# Substitutions in a nanobody designed against a DUF1320 domain-containing protein

The target was a DUF1320 domain-containing protein from the Bacteroidota/Chlorobiota group.

Target sequence: MYTNLNEILLEFSPEELARITGDPSGVTIDQNRVQYAIDNAKDVIDSFLRSRYPTPFDVVPSLVNFIARELAIANLYEYYNHNGFLPPTIAKRKSYAMYLLRQIQEGNLQLDNIGNFVRPTVVVNKMPENRLFNDDLLDSFVEL

Starting nanobody (VHH), numbered sequentially along the chain: EVQLVESGGGLVQAGGSLRLSCVASGINIYGGRMAWYRQPPGNERDWVATIEGKLTFYADSVKGRFTVSRDNAKNTLYLQMNSLEPEDTATYYCWDHRVRIWGQGTLVTVSS

Structure prediction before any mutation:
């Protein structure tokens, strides 16, 4: 698996997770619905990356784990929240995750052995040694 | 600097009880979201319990046997573990959402 419930609970309150997966009282998490959102995030990642990498990954790169977690969280809202509403903060995080995934697919960003991607502070058009990510990138992405 | 220090682990026979403590320094634990995770030998960390404000949440595998609580005066998070099973053998970690740090862990070994 590219992510799991344990990692999602580091980011997502158990009360909110219970509510979004079908318990309005916020007590019981529907773990099958969480797993479905995780599985679909994995399928999306594999679909994007299979032309460049042997998917599914046996050893999950850190960047793939990050993307999977962000997409799984977005899936939880899109699948189970009222009217599929996606909070603006989560929408920005999803957009960044999809941007990274597209960059990997297109060969503009390579998964390395350590799997880490250093957050960029500046968007650069040339192929520099530094890398790009963060909330500032998302804002620049909108502005650009 | 913020630190979380777990203690109270040890060897216990199945059916026994232990209480784990997580003493926080450098941060006030009042009201914040804190959790217990455990890492069985050779496995990944599993969520055990979360406390946020007055609300508590438990993994299905420990519900009814474990109780998470905190003592604001002692700045300490607790995990009361009753009816321990060999499957509960793990290193137990305290985690704080606000500062996103782990303690060093405390080993619990449950023997038959």
């Amino acid at each position: 698996m590219y992510t799991n419930l344990n990692e999602i609970l580091l980011e997502f309150s158990p009360e909110e997770l219970a509510r979004i997966t079908g318990d309005p009282s916020g007590v019981t998490i529907d773990q099958n619905r969480v797993q479905y959102a995780i599985d679909n995030a994995k399928d999306v990642i594999d679909s994007f990356l299979r032309s460049r990498y042997p998917t599914p990954f046996d050893v999950v790169p850190s960047l793939v784990n990050f993307i999977a977690r962000e997409l799984a969280i977005a899936n939880l809202y899109e699948y189970y929240n009222h009217n599929g509403f996606l909070p603006p903060t989560i929408a920005k995080r999803k957009s960044y995750a999809m941007y990274l995934l597209r960059q990997i697919q297109e060969g503009n960003l390579q998964l390395d052995n350590i799997g880490n991607f250093v957050r960029p502070t500046v968007v650069v058009n040339k192929m520099p040694e530094n890398r790009l990510f963060n909330d500032d990138l998302l804002d620049s992405f909108v502005e650009l | 600097e913020v630190q979380l220090v777990e203690s109270g682990g040890g060897l216990v026979q199945a059916g026994g009880s232990l209480r784990l403590s997580c003493v926080a320094s450098g941060i006030n634990i009042y009201g914040g979201r804190m959790a217990w995770y455990r890492q069985p030998p050779g496995n990944e960390r599993d969520w055990v319990a979360t406390i946020e404000g007055k609300l508590t949440f438990y993994a299905d595998s420990v519900k009814g046997r474990f109780t998470v609580s905190r003592d604001n005066a002692k700045n300490t998070l607790y995990l009361q573990m009753n009816s321990l099973e060999p499957e509960d053998t793990a290193t137990y970690y305290c985690w704080d959402h606000r500062v996103r740090i782990w303690g060093q862990g405390t080993l619990v070994t449950v023997s038959s």

All structures and binding outcomes described here are computed predictions, with no affinity measurements behind them.

## 1. H97Y

H97Y, in the binder's CDR3, gave a predicted loss relative to the starting sequence. Tyrosine replaced the imidazole with a larger phenolic ring. Neither design could be placed reliably on the target, so no contact could account for the difference.

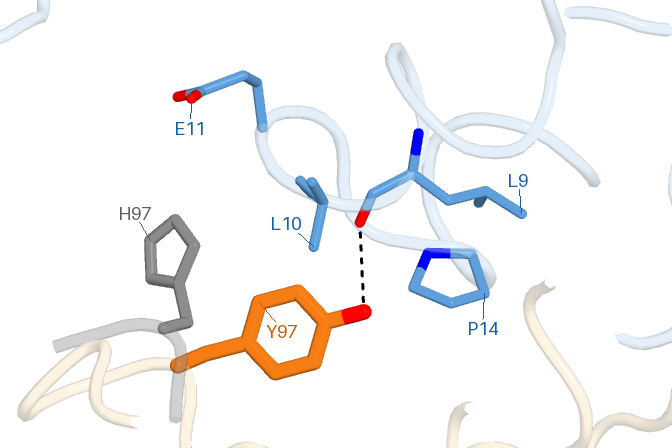
H97Y near target L9, L10, E11 and P14, with the old side chain gray, the new one orange and target residues blue. The close-ups each come from a single predicted structure, whose polar contacts are dashed; some don't hold up in repeat predictions, and the text doesn't count them.

## 2. R33I + L55P

The predicted effect of R33I + L55P was negative. The pair removed a positive charge from CDR1 and constrained the CDR2 backbone with proline. The binding mode remained uncertain, and the two effects could not be separated.

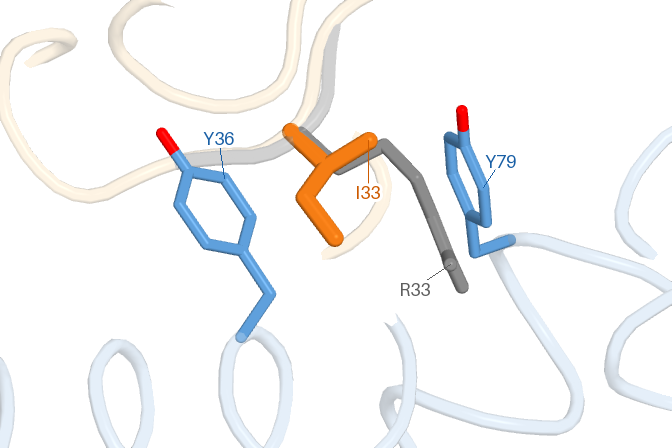
R33I with target Y36 and Y79, the parent binder superimposed on the new pose.

## 3. E52Y

E52Y underperformed the parent sequence in silico. An acidic CDR2 side chain became neutral and aromatic, but with no dependable model of either complex, the cause was unresolved.

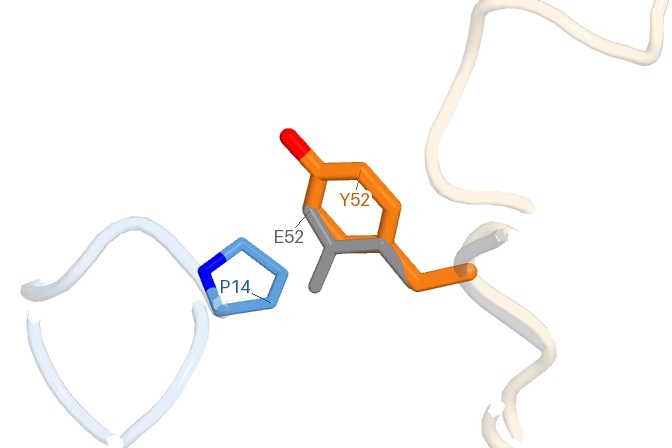
E52Y with target P14, the parent binder superimposed on the new pose.

## 4. F57A + R100P

F57A + R100P was inferior by the score. Alanine removed an aromatic ring from CDR2, while proline took a positive charge and a backbone hydrogen-bond donor from CDR3. The nanobody's placement stayed uncertain, and neither substitution could be singled out.

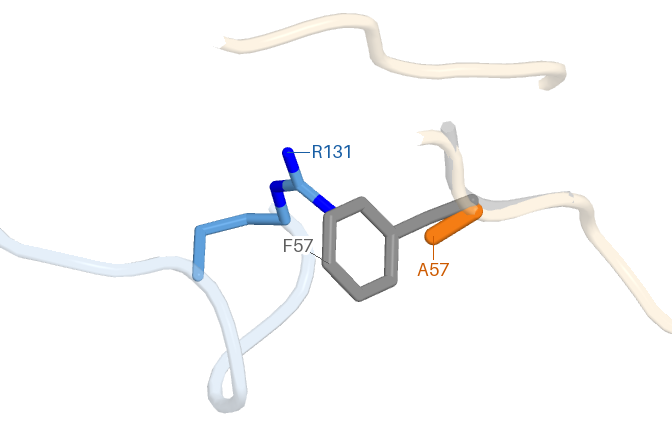
F57A with target R131, the parent binder superimposed on the new pose.

## 5. R100K

R100K produced a predicted loss. Lysine kept the positive charge in CDR3 but exchanged the planar guanidinium group for an amine. Charge alone may therefore not capture what arginine contributed, although neither model was reliable enough to show an interaction.

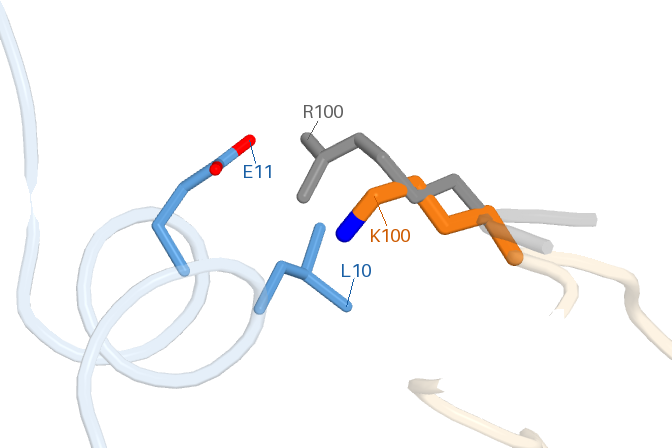
R100K with target L10 and E11.

## 6. F57K + W95Y

For F57K + W95Y, the predicted effect was negative. CDR2 acquired a long, charged side chain in place of phenylalanine, and the indole in CDR3 became a smaller aromatic ring. No trustworthy interface was available to explain the result.

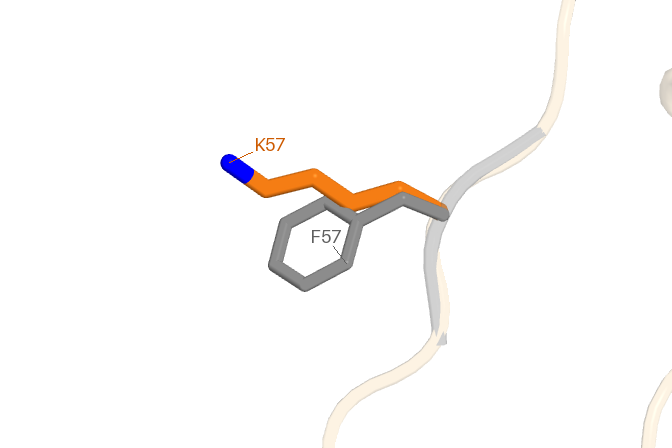
F57K, with the parent binder superimposed on the new pose and no target residue close enough to draw.

## 7. W95S

The W95S variant underperformed in silico. Serine removed most of the nonpolar surface at this CDR3 position. Together with step 6, this hinted that the indole was useful, but the docking was again too uncertain to show how.

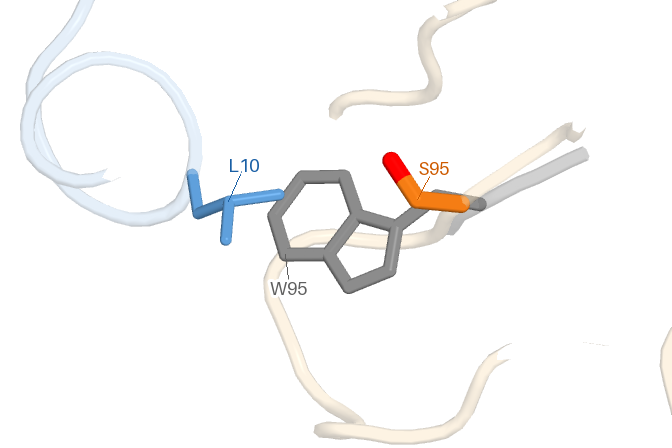
W95S with target L10.

## 8. F57N

F57N gave a predicted gain and was carried forward into the parent sequence. Whereas the F57 design had no well-defined binding mode, the variant settled into one. Binder N57 lay against target P14 and E15 and formed a hydrogen bond to the backbone of target G26, in a loop.

The compact amide probably suited this spot because it could pack against the helical residues while pairing with a polar main-chain group, which a phenyl ring cannot do. Alanine and lysine also lack this geometry, although each had been tested only alongside another substitution.

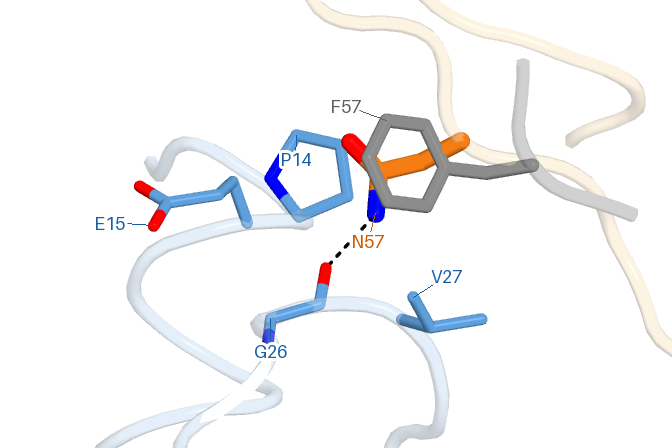
F57N with target P14, E15, G26 and V27.

## 9. N28S + V99S

N28S + V99S was superior by the score, and both serines were retained. Neither binder position 28 in CDR1 nor position 99 in CDR3 touched the target consistently, before or after the change. Contacts thus offered no explanation. An indirect effect on loop conformation was possible, but could not be assigned to either serine.

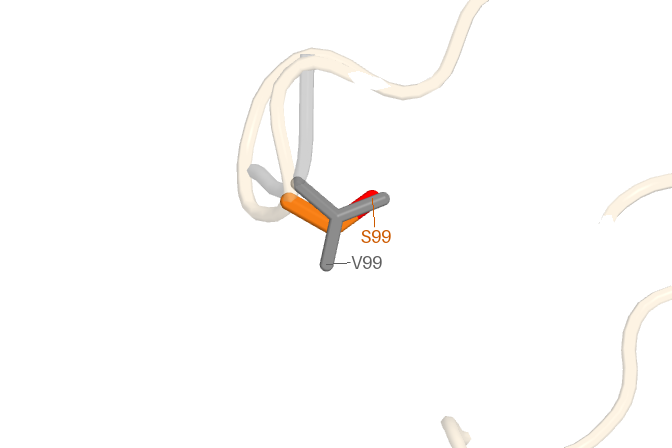
V99S, with no target residue close enough to draw.

## 10. L55S

The predicted effect of L55S was positive, and it joined the parent sequence. In CDR2, binder L55 had rested against target E15, whereas S55 formed a hydrogen bond with it. A small hydroxyl-bearing side chain was plausibly a better neighbor for glutamate than leucine, which could cover the acidic residue but offer it no polar partner.

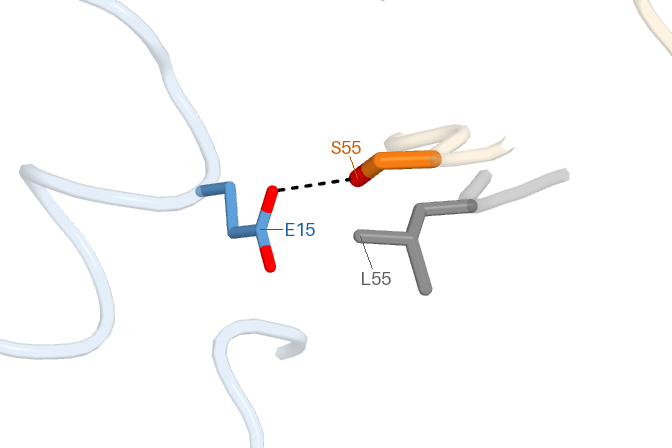
L55S with target E15.

## 11. R100E

R100E caused a large predicted loss. In the parent sequence, binder R100 formed a salt bridge with target E11, and after the charge reversal the complex could no longer be modelled with confidence. Glutamate would have removed that attraction and brought like charges together. As a single substitution, it gave the clearest evidence that the modelled interface depended on R100.

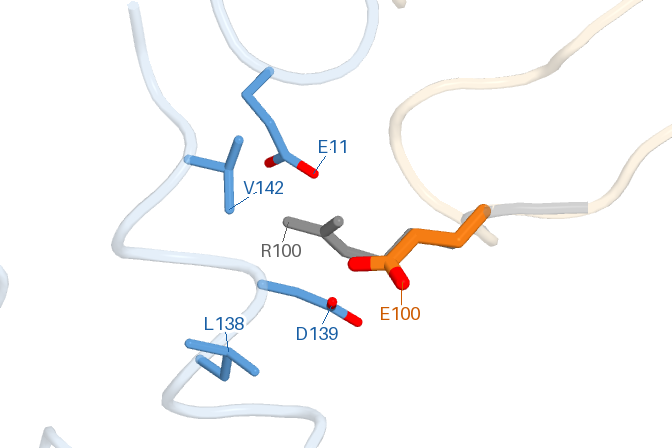
R100E with target E11, L138, D139 and V142, the variant superimposed on the parent's pose.

## 12. S55N + R100L

S55N + R100L was far inferior by the score. The parent's hydrogen bond from binder S55 to target E15 and its salt bridge from binder R100 to target E11 gave way to an uncertain binding mode. Leucine could not pair with a carboxylate, so step 11 made position 100 a likely cause. Asparagine can still donate hydrogen bonds, and its own effect was not isolated.

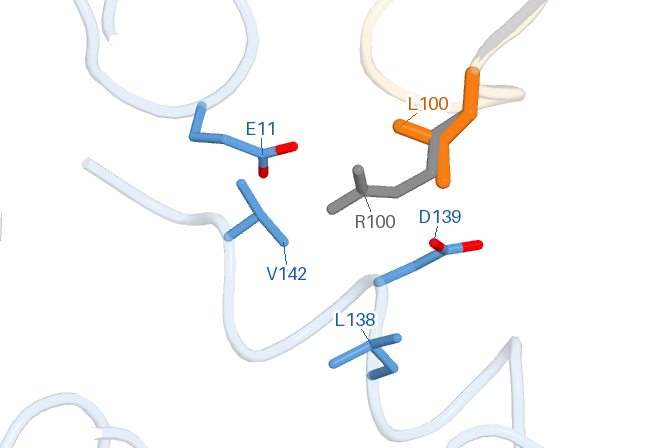
R100L with target E11, L138, D139 and V142, the variant superimposed on the parent's pose.

## 13. R33W + E52K

R33W + E52K outperformed the parent sequence in silico, and both substitutions were carried forward. Binder R33 in CDR1 had packed against target S13, while W33 extended across target E11, F12 and S13. Binder position 52 only grazed target S13, whether it held glutamate or lysine. Elsewhere, binder H97 gained a hydrogen bond to the backbone of target L10, and binder framework residue Y37 lost its bond to that backbone.

The broad indole may have covered this helix-to-loop junction more fully than arginine, or than the isoleucine of step 2 could have. Lysine may also have been more compatible with the site's glutamates, even without a salt bridge. Since the substitutions came together, neither could be credited alone.

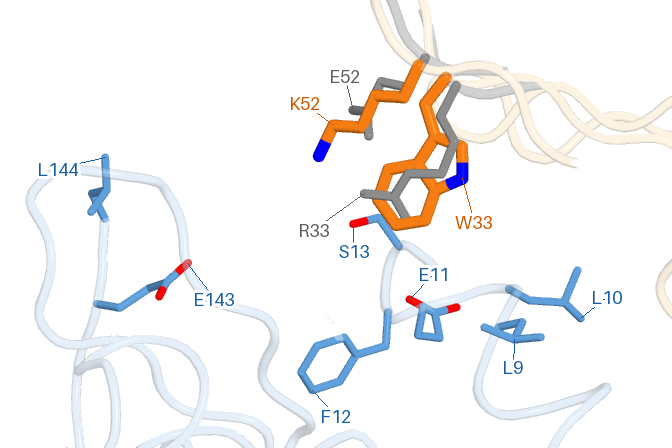
R33W + E52K with target L9, L10, E11, F12, S13, E143 and L144.

## 14. K52H + R100N

A large predicted loss followed K52H + R100N. Binder K52 had made only marginal contact with target S13, whereas binder R100 had been paired with target E11. The variant had no reliable placement on the target. Neutral asparagine was shorter than arginine and unable to form the salt bridge, making it the more probable cause, though histidine may have contributed.

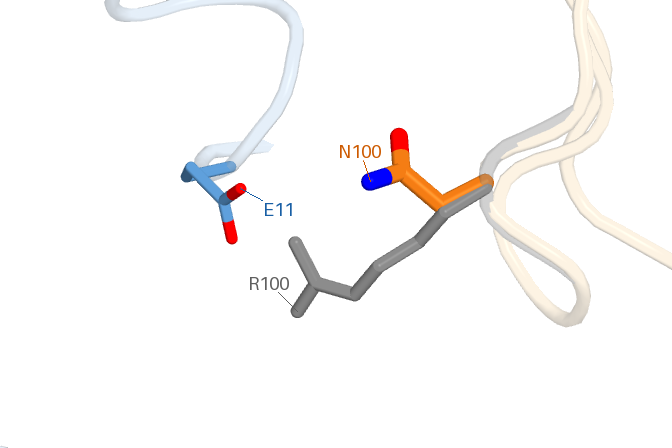
R100N with target E11, the variant superimposed on the parent's pose.

## 15. K52Y + N57P

The predicted effect of K52Y + N57P was strongly negative. Binder N57 had packed against target P14 and E15 and hydrogen-bonded to the G26 backbone, while binder K52 had only brushed target S13. With both replaced, the binding mode became uncertain even though R100 remained.

Proline lacked the side-chain amide and may have distorted CDR2. However, tyrosine at position 52 had also been unfavorable on its own in step 3, so either substitution could have been responsible.

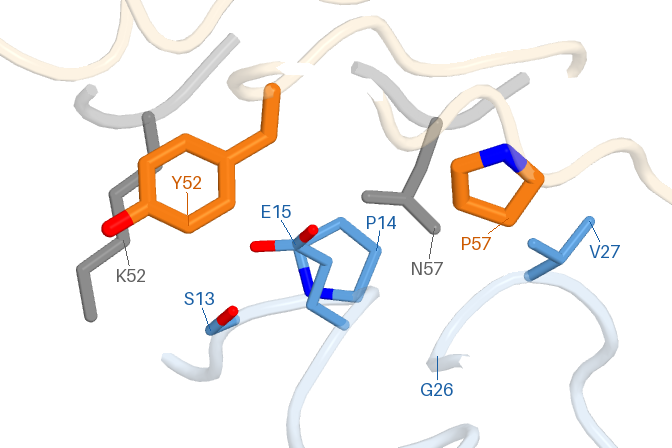
K52Y + N57P with target S13, P14, E15, G26 and V27.

## 16. S55N + R100P

S55N + R100P underperformed by a wide margin in silico. As in step 12, it altered the binder residues that engaged target E15 and E11, and no credible complex resulted. Proline could not supply the salt bridge and may also have constrained CDR3. S55N again accompanied a replacement of R100, leaving its own effect unknown.

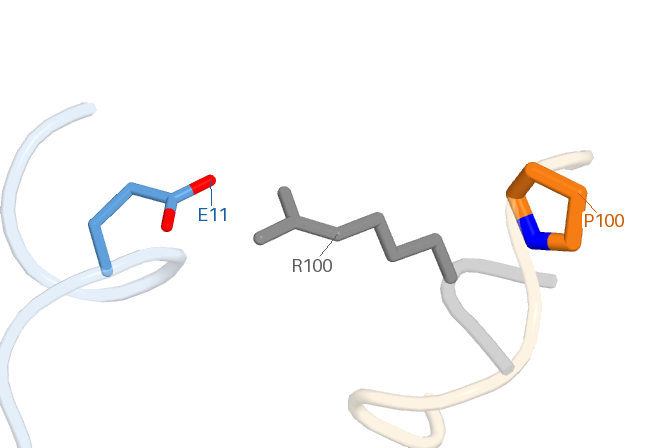
R100P with target E11, the variant superimposed on the parent's pose.

## Final design and target preferences

The best design came from step 13 and carried N28S + R33W + E52K + L55S + N57 in place of F57 + V99S. It was far superior to the starting sequence by the score, and its interface was predicted with confidence.

Final nanobody sequence: EVQLVESGGGLVQAGGSLRLSCVASGISIYGGWMAWYRQPPGNERDWVATIKGKSTNYADSVKGRFTVSRDNAKNTLYLQMNSLEPEDTATYYCWDHRSRIWGQGTLVTVSS

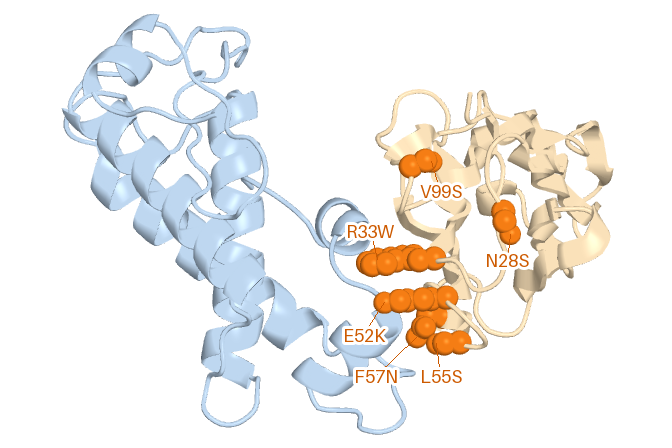
The final complex, with the target pale blue, the binder pale orange and side chains that differ from the start shown as orange spheres.

The predictions favored a binder that engaged the target's N-terminal stretch from N6 to E15, together with the loop at G26. Polar partners were preferred there in specific places: arginine at binder position 100 for target E11, serine at 55 for target E15, and asparagine at 57 for the G26 backbone. Histidine at binder position 97 bonded to the backbone of target L10.

Aromatic side chains supplied much of the modelled packing. Binder W33 covered target E11 to S13, binder Y37, W95 and W102 packed around target L10, and binder W47 met target L9 and P14, with binder T50 also against P14. The framework held target N6 through hydrogen bonds from binder D46 and the backbones of R45 and W47, while binder Y37 bonded to the N6 backbone. These framework residues and T50 were never varied, and binder S28, K52 and S99 had little or no direct contact.

Above all, the predictions argued against replacing binder R100, since every variant that did so fared worse, even with lysine. They also disfavored hydrophobic residues at binder positions 55 and 57 relative to the small polar ones. More tentatively, they weighed against proline in these loops, tyrosine at 52 or 97, and a smaller residue at 95.